Student: A glutamate on one helix of this target, a ribbon-helix-helix domain-containing protein from Pseudomonadota, hydrogen-bonds along the backbone of a nanobody's CDR2 loop.

The target is: MCDIYTGVDEAVYRKTSRSLRLHGHVTSLSLENRFWSILEEMALREGVSIGQFITRLYDECLQRRGEVVNFTSLLRVACTTYLLRR

The starting nanobody is: EVQLVESGGGVVQPGRSLRLSCAASGFTFSDYYMHWVRQAPGKGLEWIGNIGLLGFTQYNPSLKSLVTISRDDSTNTLYLQMNSLRAEDTAIYYCARALLGYSSDFRDFDSWGKGTLVTVSS

How should I read the swaps?

Tutor: Every gain, loss or tie, like every structure, is a computed estimate rather than a measurement. Each round is compared with the template, the best design so far. Numbering runs sequentially along each chain, without an antibody scheme, making that glutamate Glu41.

Student: We begin with L100K in CDR3, where the binder's leucine rests against target Trp36 and Ser37. What happens?

Tutor: The swap is computed to be unfavorable. No reliable pose emerges, but a charge may sit poorly beside the tryptophan ring.

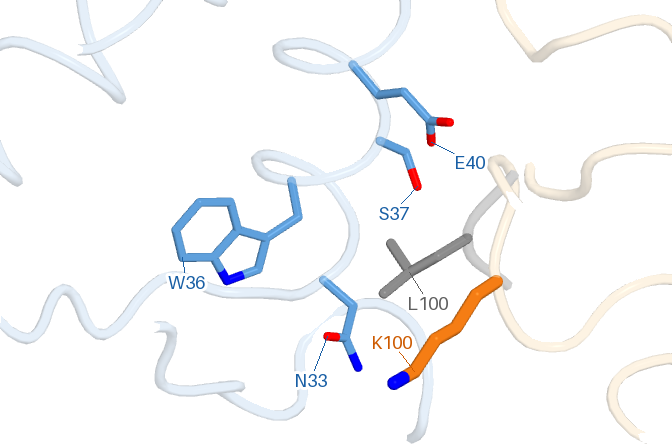
L100K near target Trp36 and Ser37, with the old side chain gray, the new one orange and target residues blue. Only one of the repeated predictions is pictured each time, with dashes for its possible hydrogen bonds; the text counts only contacts that most of the models share.

Student: What about Y32W/L100F? Tyr32 in CDR1 hydrogen-bonds to target Asp9, and Leu100 again meets Trp36 and Ser37.

Tutor: This pair is computed to be favorable and becomes the template. Trp32 lies against target Asp9 and Val12, and Phe100 against Asn33 and Trp36. Larger rings probably cover the surface better, though neither swap can be credited alone.

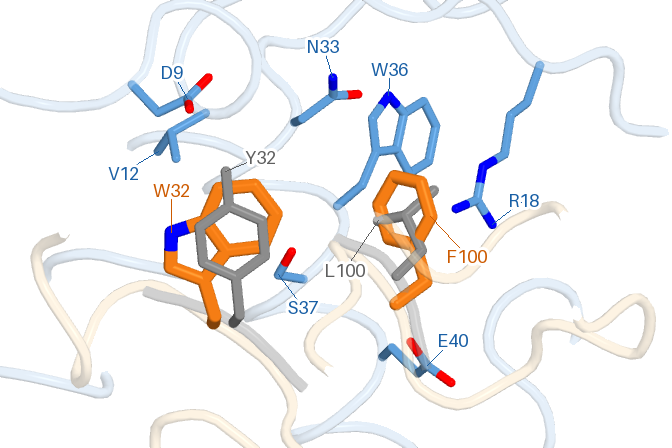
Y32W/L100F with target Asp9, Val12, Asn33 and Trp36.

Student: And L54T? This CDR2 leucine touches target Glu41, Tyr82, Leu83 and Arg86, while its backbone bonds to Glu41.

Tutor: The prediction is unfavorable. Threonine keeps that bond and adds hydrogen bonds to target Glu41, Arg45 and Tyr82. However, it packs only against Glu41, and binder Gly55 and Phe56 lose their backbone bonds to that residue. The new polar contacts apparently cannot repay those losses.

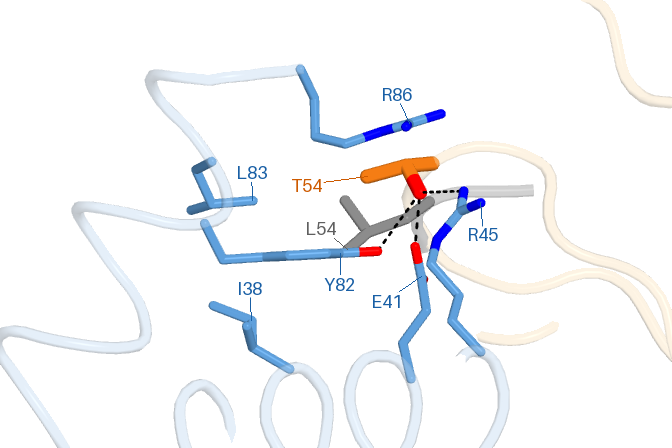
L54T among target Glu41, Arg45, Tyr82 and Leu83.

Student: Gly101 in CDR3 makes a backbone hydrogen bond to target Glu40. How does G101I fare?

Tutor: It is computed to be strongly unfavorable. Isoleucine retains the bond and touches target Glu40 and Leu44, but binder Tyr102 loses its contacts with Arg18 and its backbone bond to Glu40. The branched side chain may displace its neighbor.

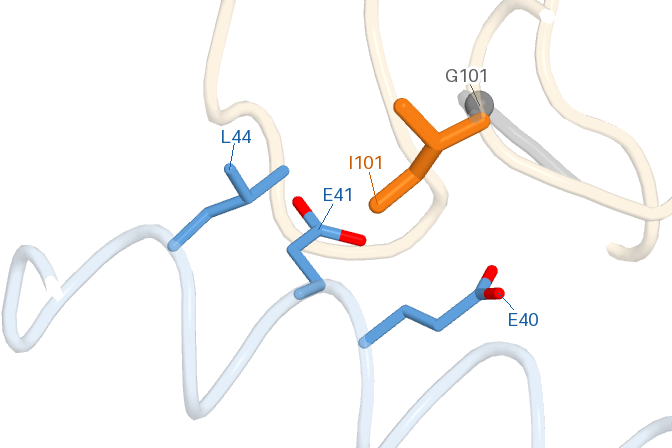
G101I beside target Glu40, Glu41 and Leu44.

Student: Next is Y33T/L54Y. Tyr33 in CDR1 hydrogen-bonds to target Ser37's backbone and to Glu41, and packs against Ser37 and Glu40. Leu54 still meets target Glu41, Tyr82, Leu83 and Arg86.

Tutor: That round comes out strongly unfavorable in the prediction, with no dependable pose. Threonine might leave a gap, or tyrosine might crowd CDR2; the pair cannot separate these explanations.

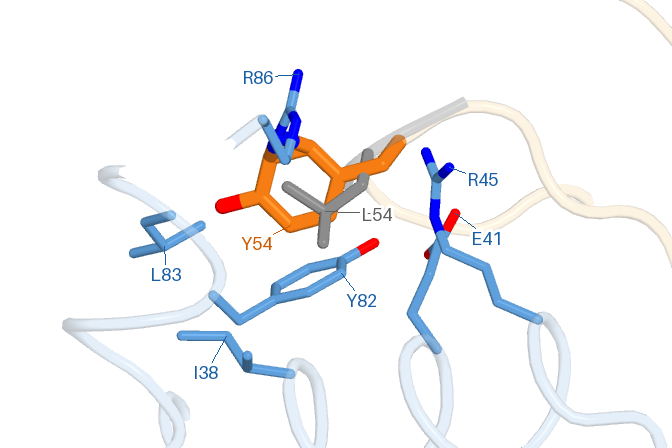
L54Y with target Glu41, Tyr82, Leu83 and Arg86.

Student: What of Y33F, at that same tyrosine beside target Ser37, Glu40 and Glu41?

Tutor: It is computed to be favorable, so Phe33 joins Trp32 and Phe100 in the template. The hydrogen bonds disappear, and the ring settles against target Ser37, Glu40 and Glu41. Burying a hydroxyl costs its interactions with water, and here its bonds may not have covered that cost.

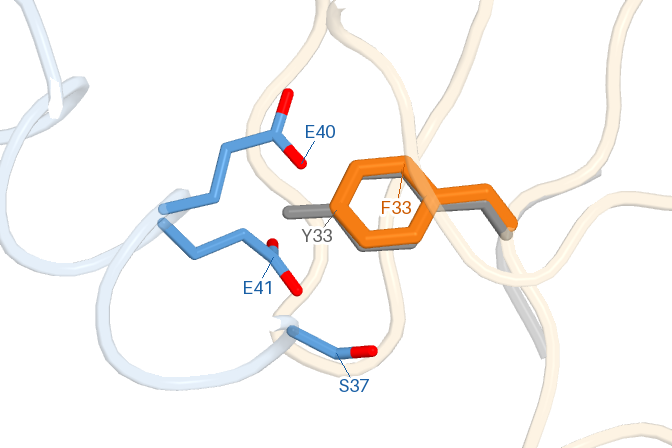
Y33F against target Ser37, Glu40 and Glu41.

Student: Consider L99E/G101Y. Binder Leu99 contacts target Ala11, Val12 and Asn33, with a backbone bond to Ser37. Gly101 has its backbone bond to Glu40.

Tutor: Together they are computed to be strongly unfavorable. The pose is uncertain, so I can only suggest that a charge near nonpolar Ala11 and Val12, bulk replacing glycine, or both disturb CDR3.

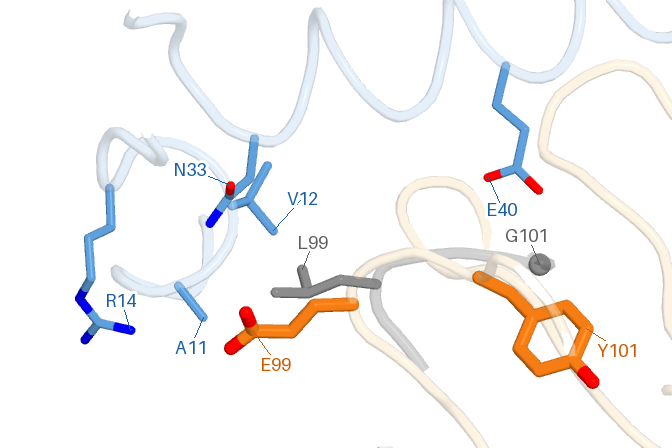
L99E/G101Y laid onto the earlier design's pose, near target Ala11, Val12, Asn33 and Glu40.

Student: How about L54E/F56H? Both binder backbones bond to target Glu41. Leu54 also reaches the Tyr82 patch, while Phe56 leans on Glu41 and Arg45.

Tutor: The computed effect is strongly unfavorable, and the nanobody cannot be placed with confidence. A new glutamate could repel Glu41, and histidine offers less nonpolar surface than phenylalanine.

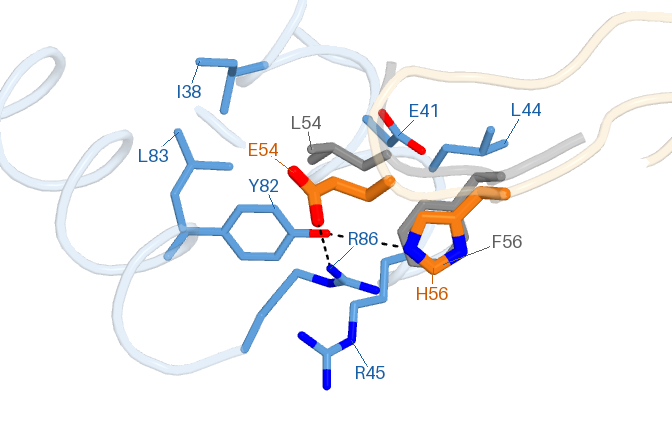
L54E/F56H near target Glu41, Arg45 and Tyr82.

Student: D31G/F100P changes binder Asp31, which forms a salt bridge with target Arg34, and Phe100, now touching target Asn33, Trp36 and Ser37. The result?

Tutor: Strongly unfavorable, by computation, and without a trustworthy pose. Glycine cannot make the salt bridge, while proline removes the aromatic ring and constrains the backbone. Either could be responsible.

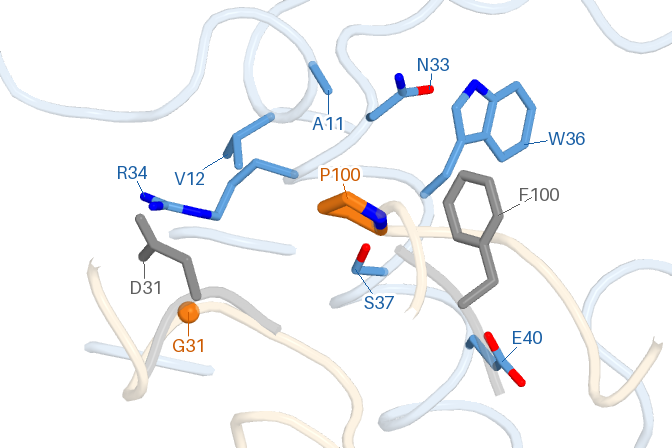
D31G/F100P laid onto the earlier design's pose, near target Asn33, Arg34 and Trp36.

Student: Binder Tyr102 rests on target Glu40 and bonds to it through the backbone. What does Y102R do?

Tutor: It is computed to be about neutral, and the template keeps tyrosine. Arginine preserves the backbone bond, loses the packing and approaches the like charge of target Arg18. That suggests the backbone matters more here than the side chain.

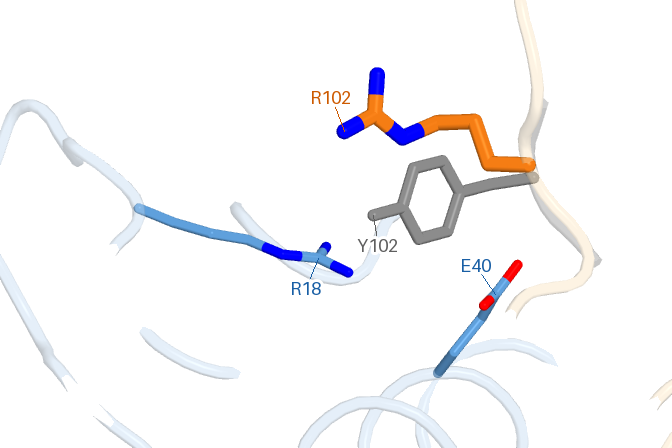
Y102R with target Arg18 and Glu40.

Student: And D31F/F100Y, at the salt bridge to target Arg34 and the ring against Asn33, Trp36 and Ser37?

Tutor: This combination is computed to be strongly unfavorable. Phe31 touches target Val8 and Arg34. Tyr100 contacts target Arg18, Trp36 and Ser37 and hydrogen-bonds to Asn33. Meanwhile the salt bridge is gone, and binder Phe33 leaves Glu40 and Glu41, losses that plausibly outweigh the additions.

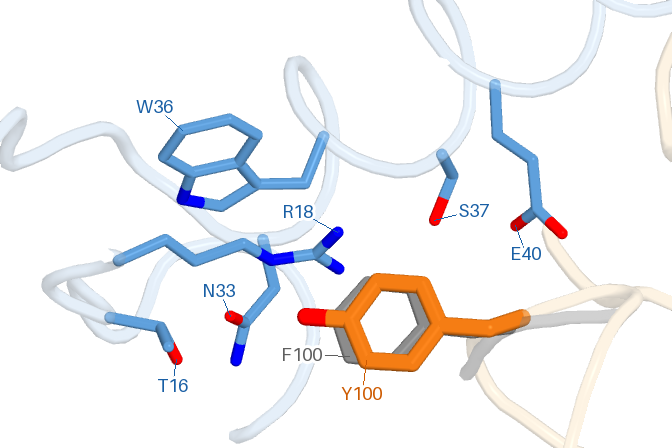
F100Y among target Arg18, Asn33, Trp36 and Ser37.

Student: Binder Phe33 lies across target Ser37, Glu40 and Glu41. What happens with F33K?

Tutor: The prediction is strongly unfavorable. Lysine forms a salt bridge with Glu40 but gives up the ring's packing. Even beside acidic residues, this position seems to favor a flat nonpolar surface.

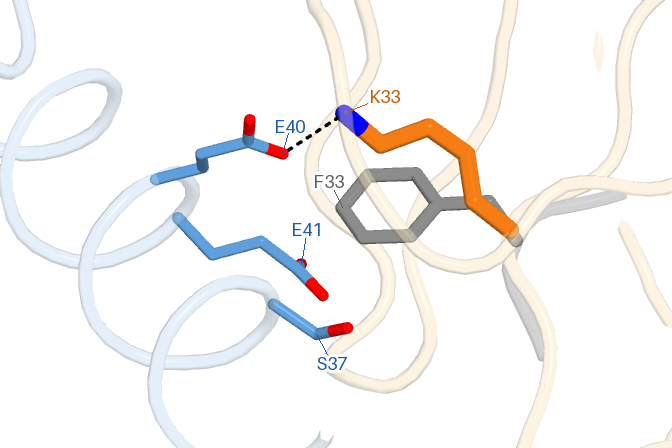
F33K beside target Ser37, Glu40 and Glu41.

Student: Then D31A/G55R? Asp31 pairs with target Arg34, and binder Gly55 bonds to Glu41 through its backbone.

Tutor: These swaps are computed to be unfavorable. Ala31 touches target Val12, and Arg55 keeps the backbone bond. The missing salt bridge is a likely cause, although the arginine could contribute.

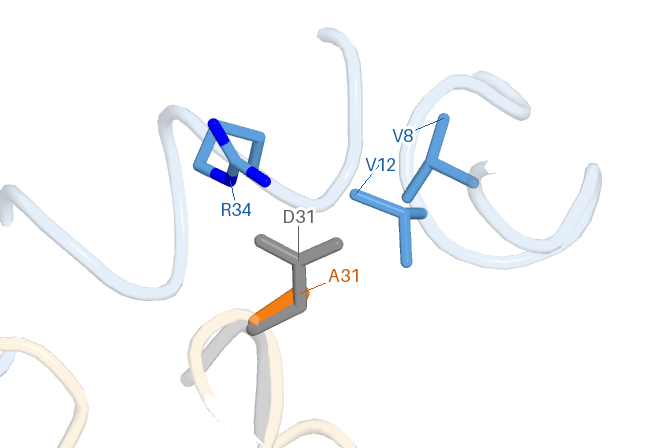
D31A near target Val8, Val12 and Arg34.

Student: What about F56Y/F100L? Phe56 sits against target Glu41 and Arg45, and Phe100 against Asn33, Trp36 and Ser37.

Tutor: The round is computed to be strongly unfavorable. Tyr56 retains its contacts and adds hydrogen bonds to target Arg45 and Tyr82, while Leu100 reaches only Trp36. Reduced CDR3 packing may explain it, but a cost from the new hydroxyl cannot be excluded.

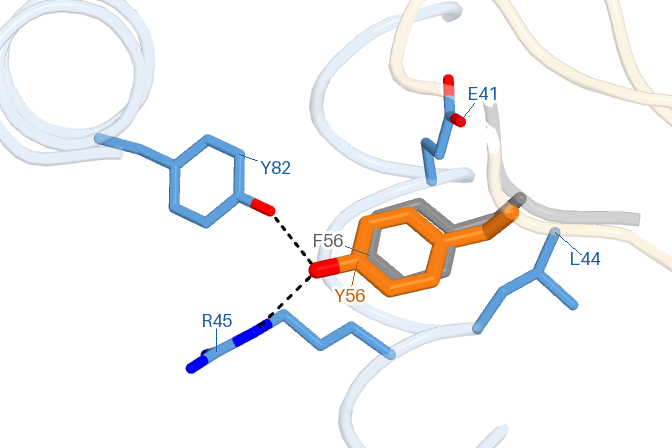
F56Y with target Glu41, Arg45 and Tyr82.

Student: How does D31F fare alone, replacing the partner of target Arg34?

Tutor: Its computed effect is strongly unfavorable. The ring meets target Val8 and Arg34, binder Phe56 gains contact with Leu44, and Phe33 loses Glu41. This swap therefore suffices for a large setback without F100Y, probably because packing cannot replace the charge pair.

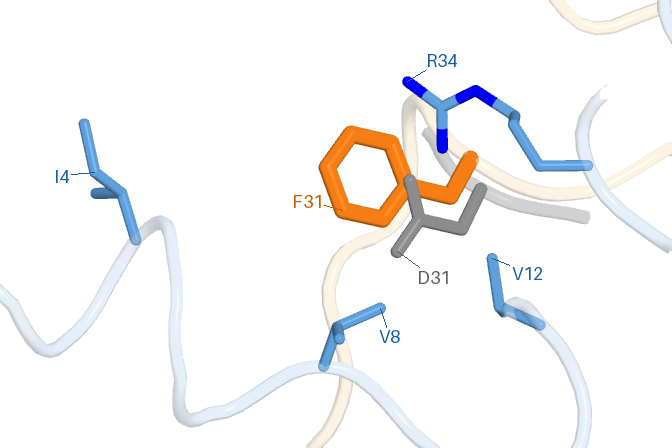
D31F near target Val8, Val12 and Arg34.

Student: And G101N, at the glycine whose backbone bonds to target Glu40?

Tutor: It is computed to be unfavorable. That bond survives and binder Phe100 gains contact with Glu40, but Tyr102 loses its backbone bond there, and Phe33 slips off Glu40 and Glu41. As with isoleucine, adding a side chain seems to unsettle nearby contacts.

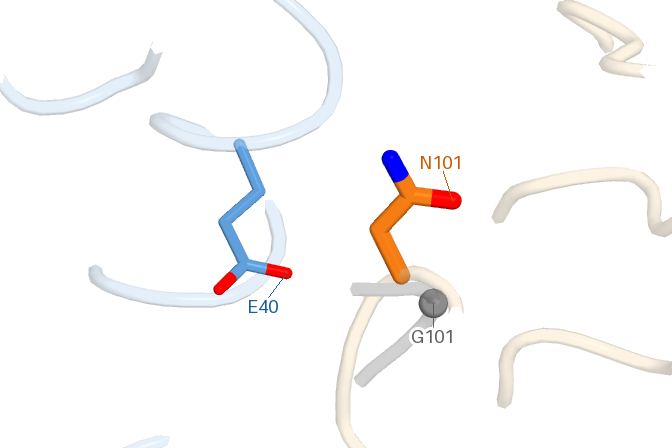
G101N beside target Glu40.

Student: Which design comes out best overall?

Tutor: The template carrying Y32W/Y33F/L100F: EVQLVESGGGVVQPGRSLRLSCAASGFTFSDWFMHWVRQAPGKGLEWIGNIGLLGFTQYNPSLKSLVTISRDDSTNTLYLQMNSLRAEDTAIYYCARALFGYSSDFRDFDSWGKGTLVTVSS

It is computed to be far more favorable than the start. Confidence in its predicted interface is moderate, and whether it really binds is unknown.

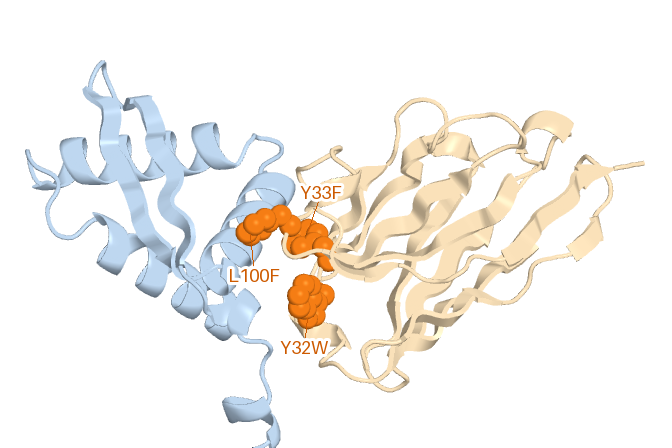
The whole final complex, with the target pale blue, the binder pale orange and the Y32W/Y33F/L100F side chains as orange spheres.

Student: So what does this target want from a binder?

Tutor: The predictions favor nonpolar packing around backbone hydrogen bonds to target Ser37, Glu40 and Glu41. In CDR1, they favor acidic Asp31 facing target Arg34 and a plain aromatic Phe33 against the helix. Binder Trp32, over target Asp9 and Val12, and Phe100, beside target Trp36, are supported as a pair.

In CDR2, they favor keeping hydrophobic Leu54 against target Tyr82, Leu83 and Arg86, with the backbone from Leu53 to Phe56 holding Glu41. In CDR3, Gly101 is best left small, while position 102 tolerates arginine. Binder Leu99 covers target Ala11 and Val12, and binder Arg97 pairs with target Asp9, though neither is tested alone.

They disfavor removing the acid at 31, placing lysine at 33 or 100, adding bulk at 101, and trading established packing for extra polar contacts.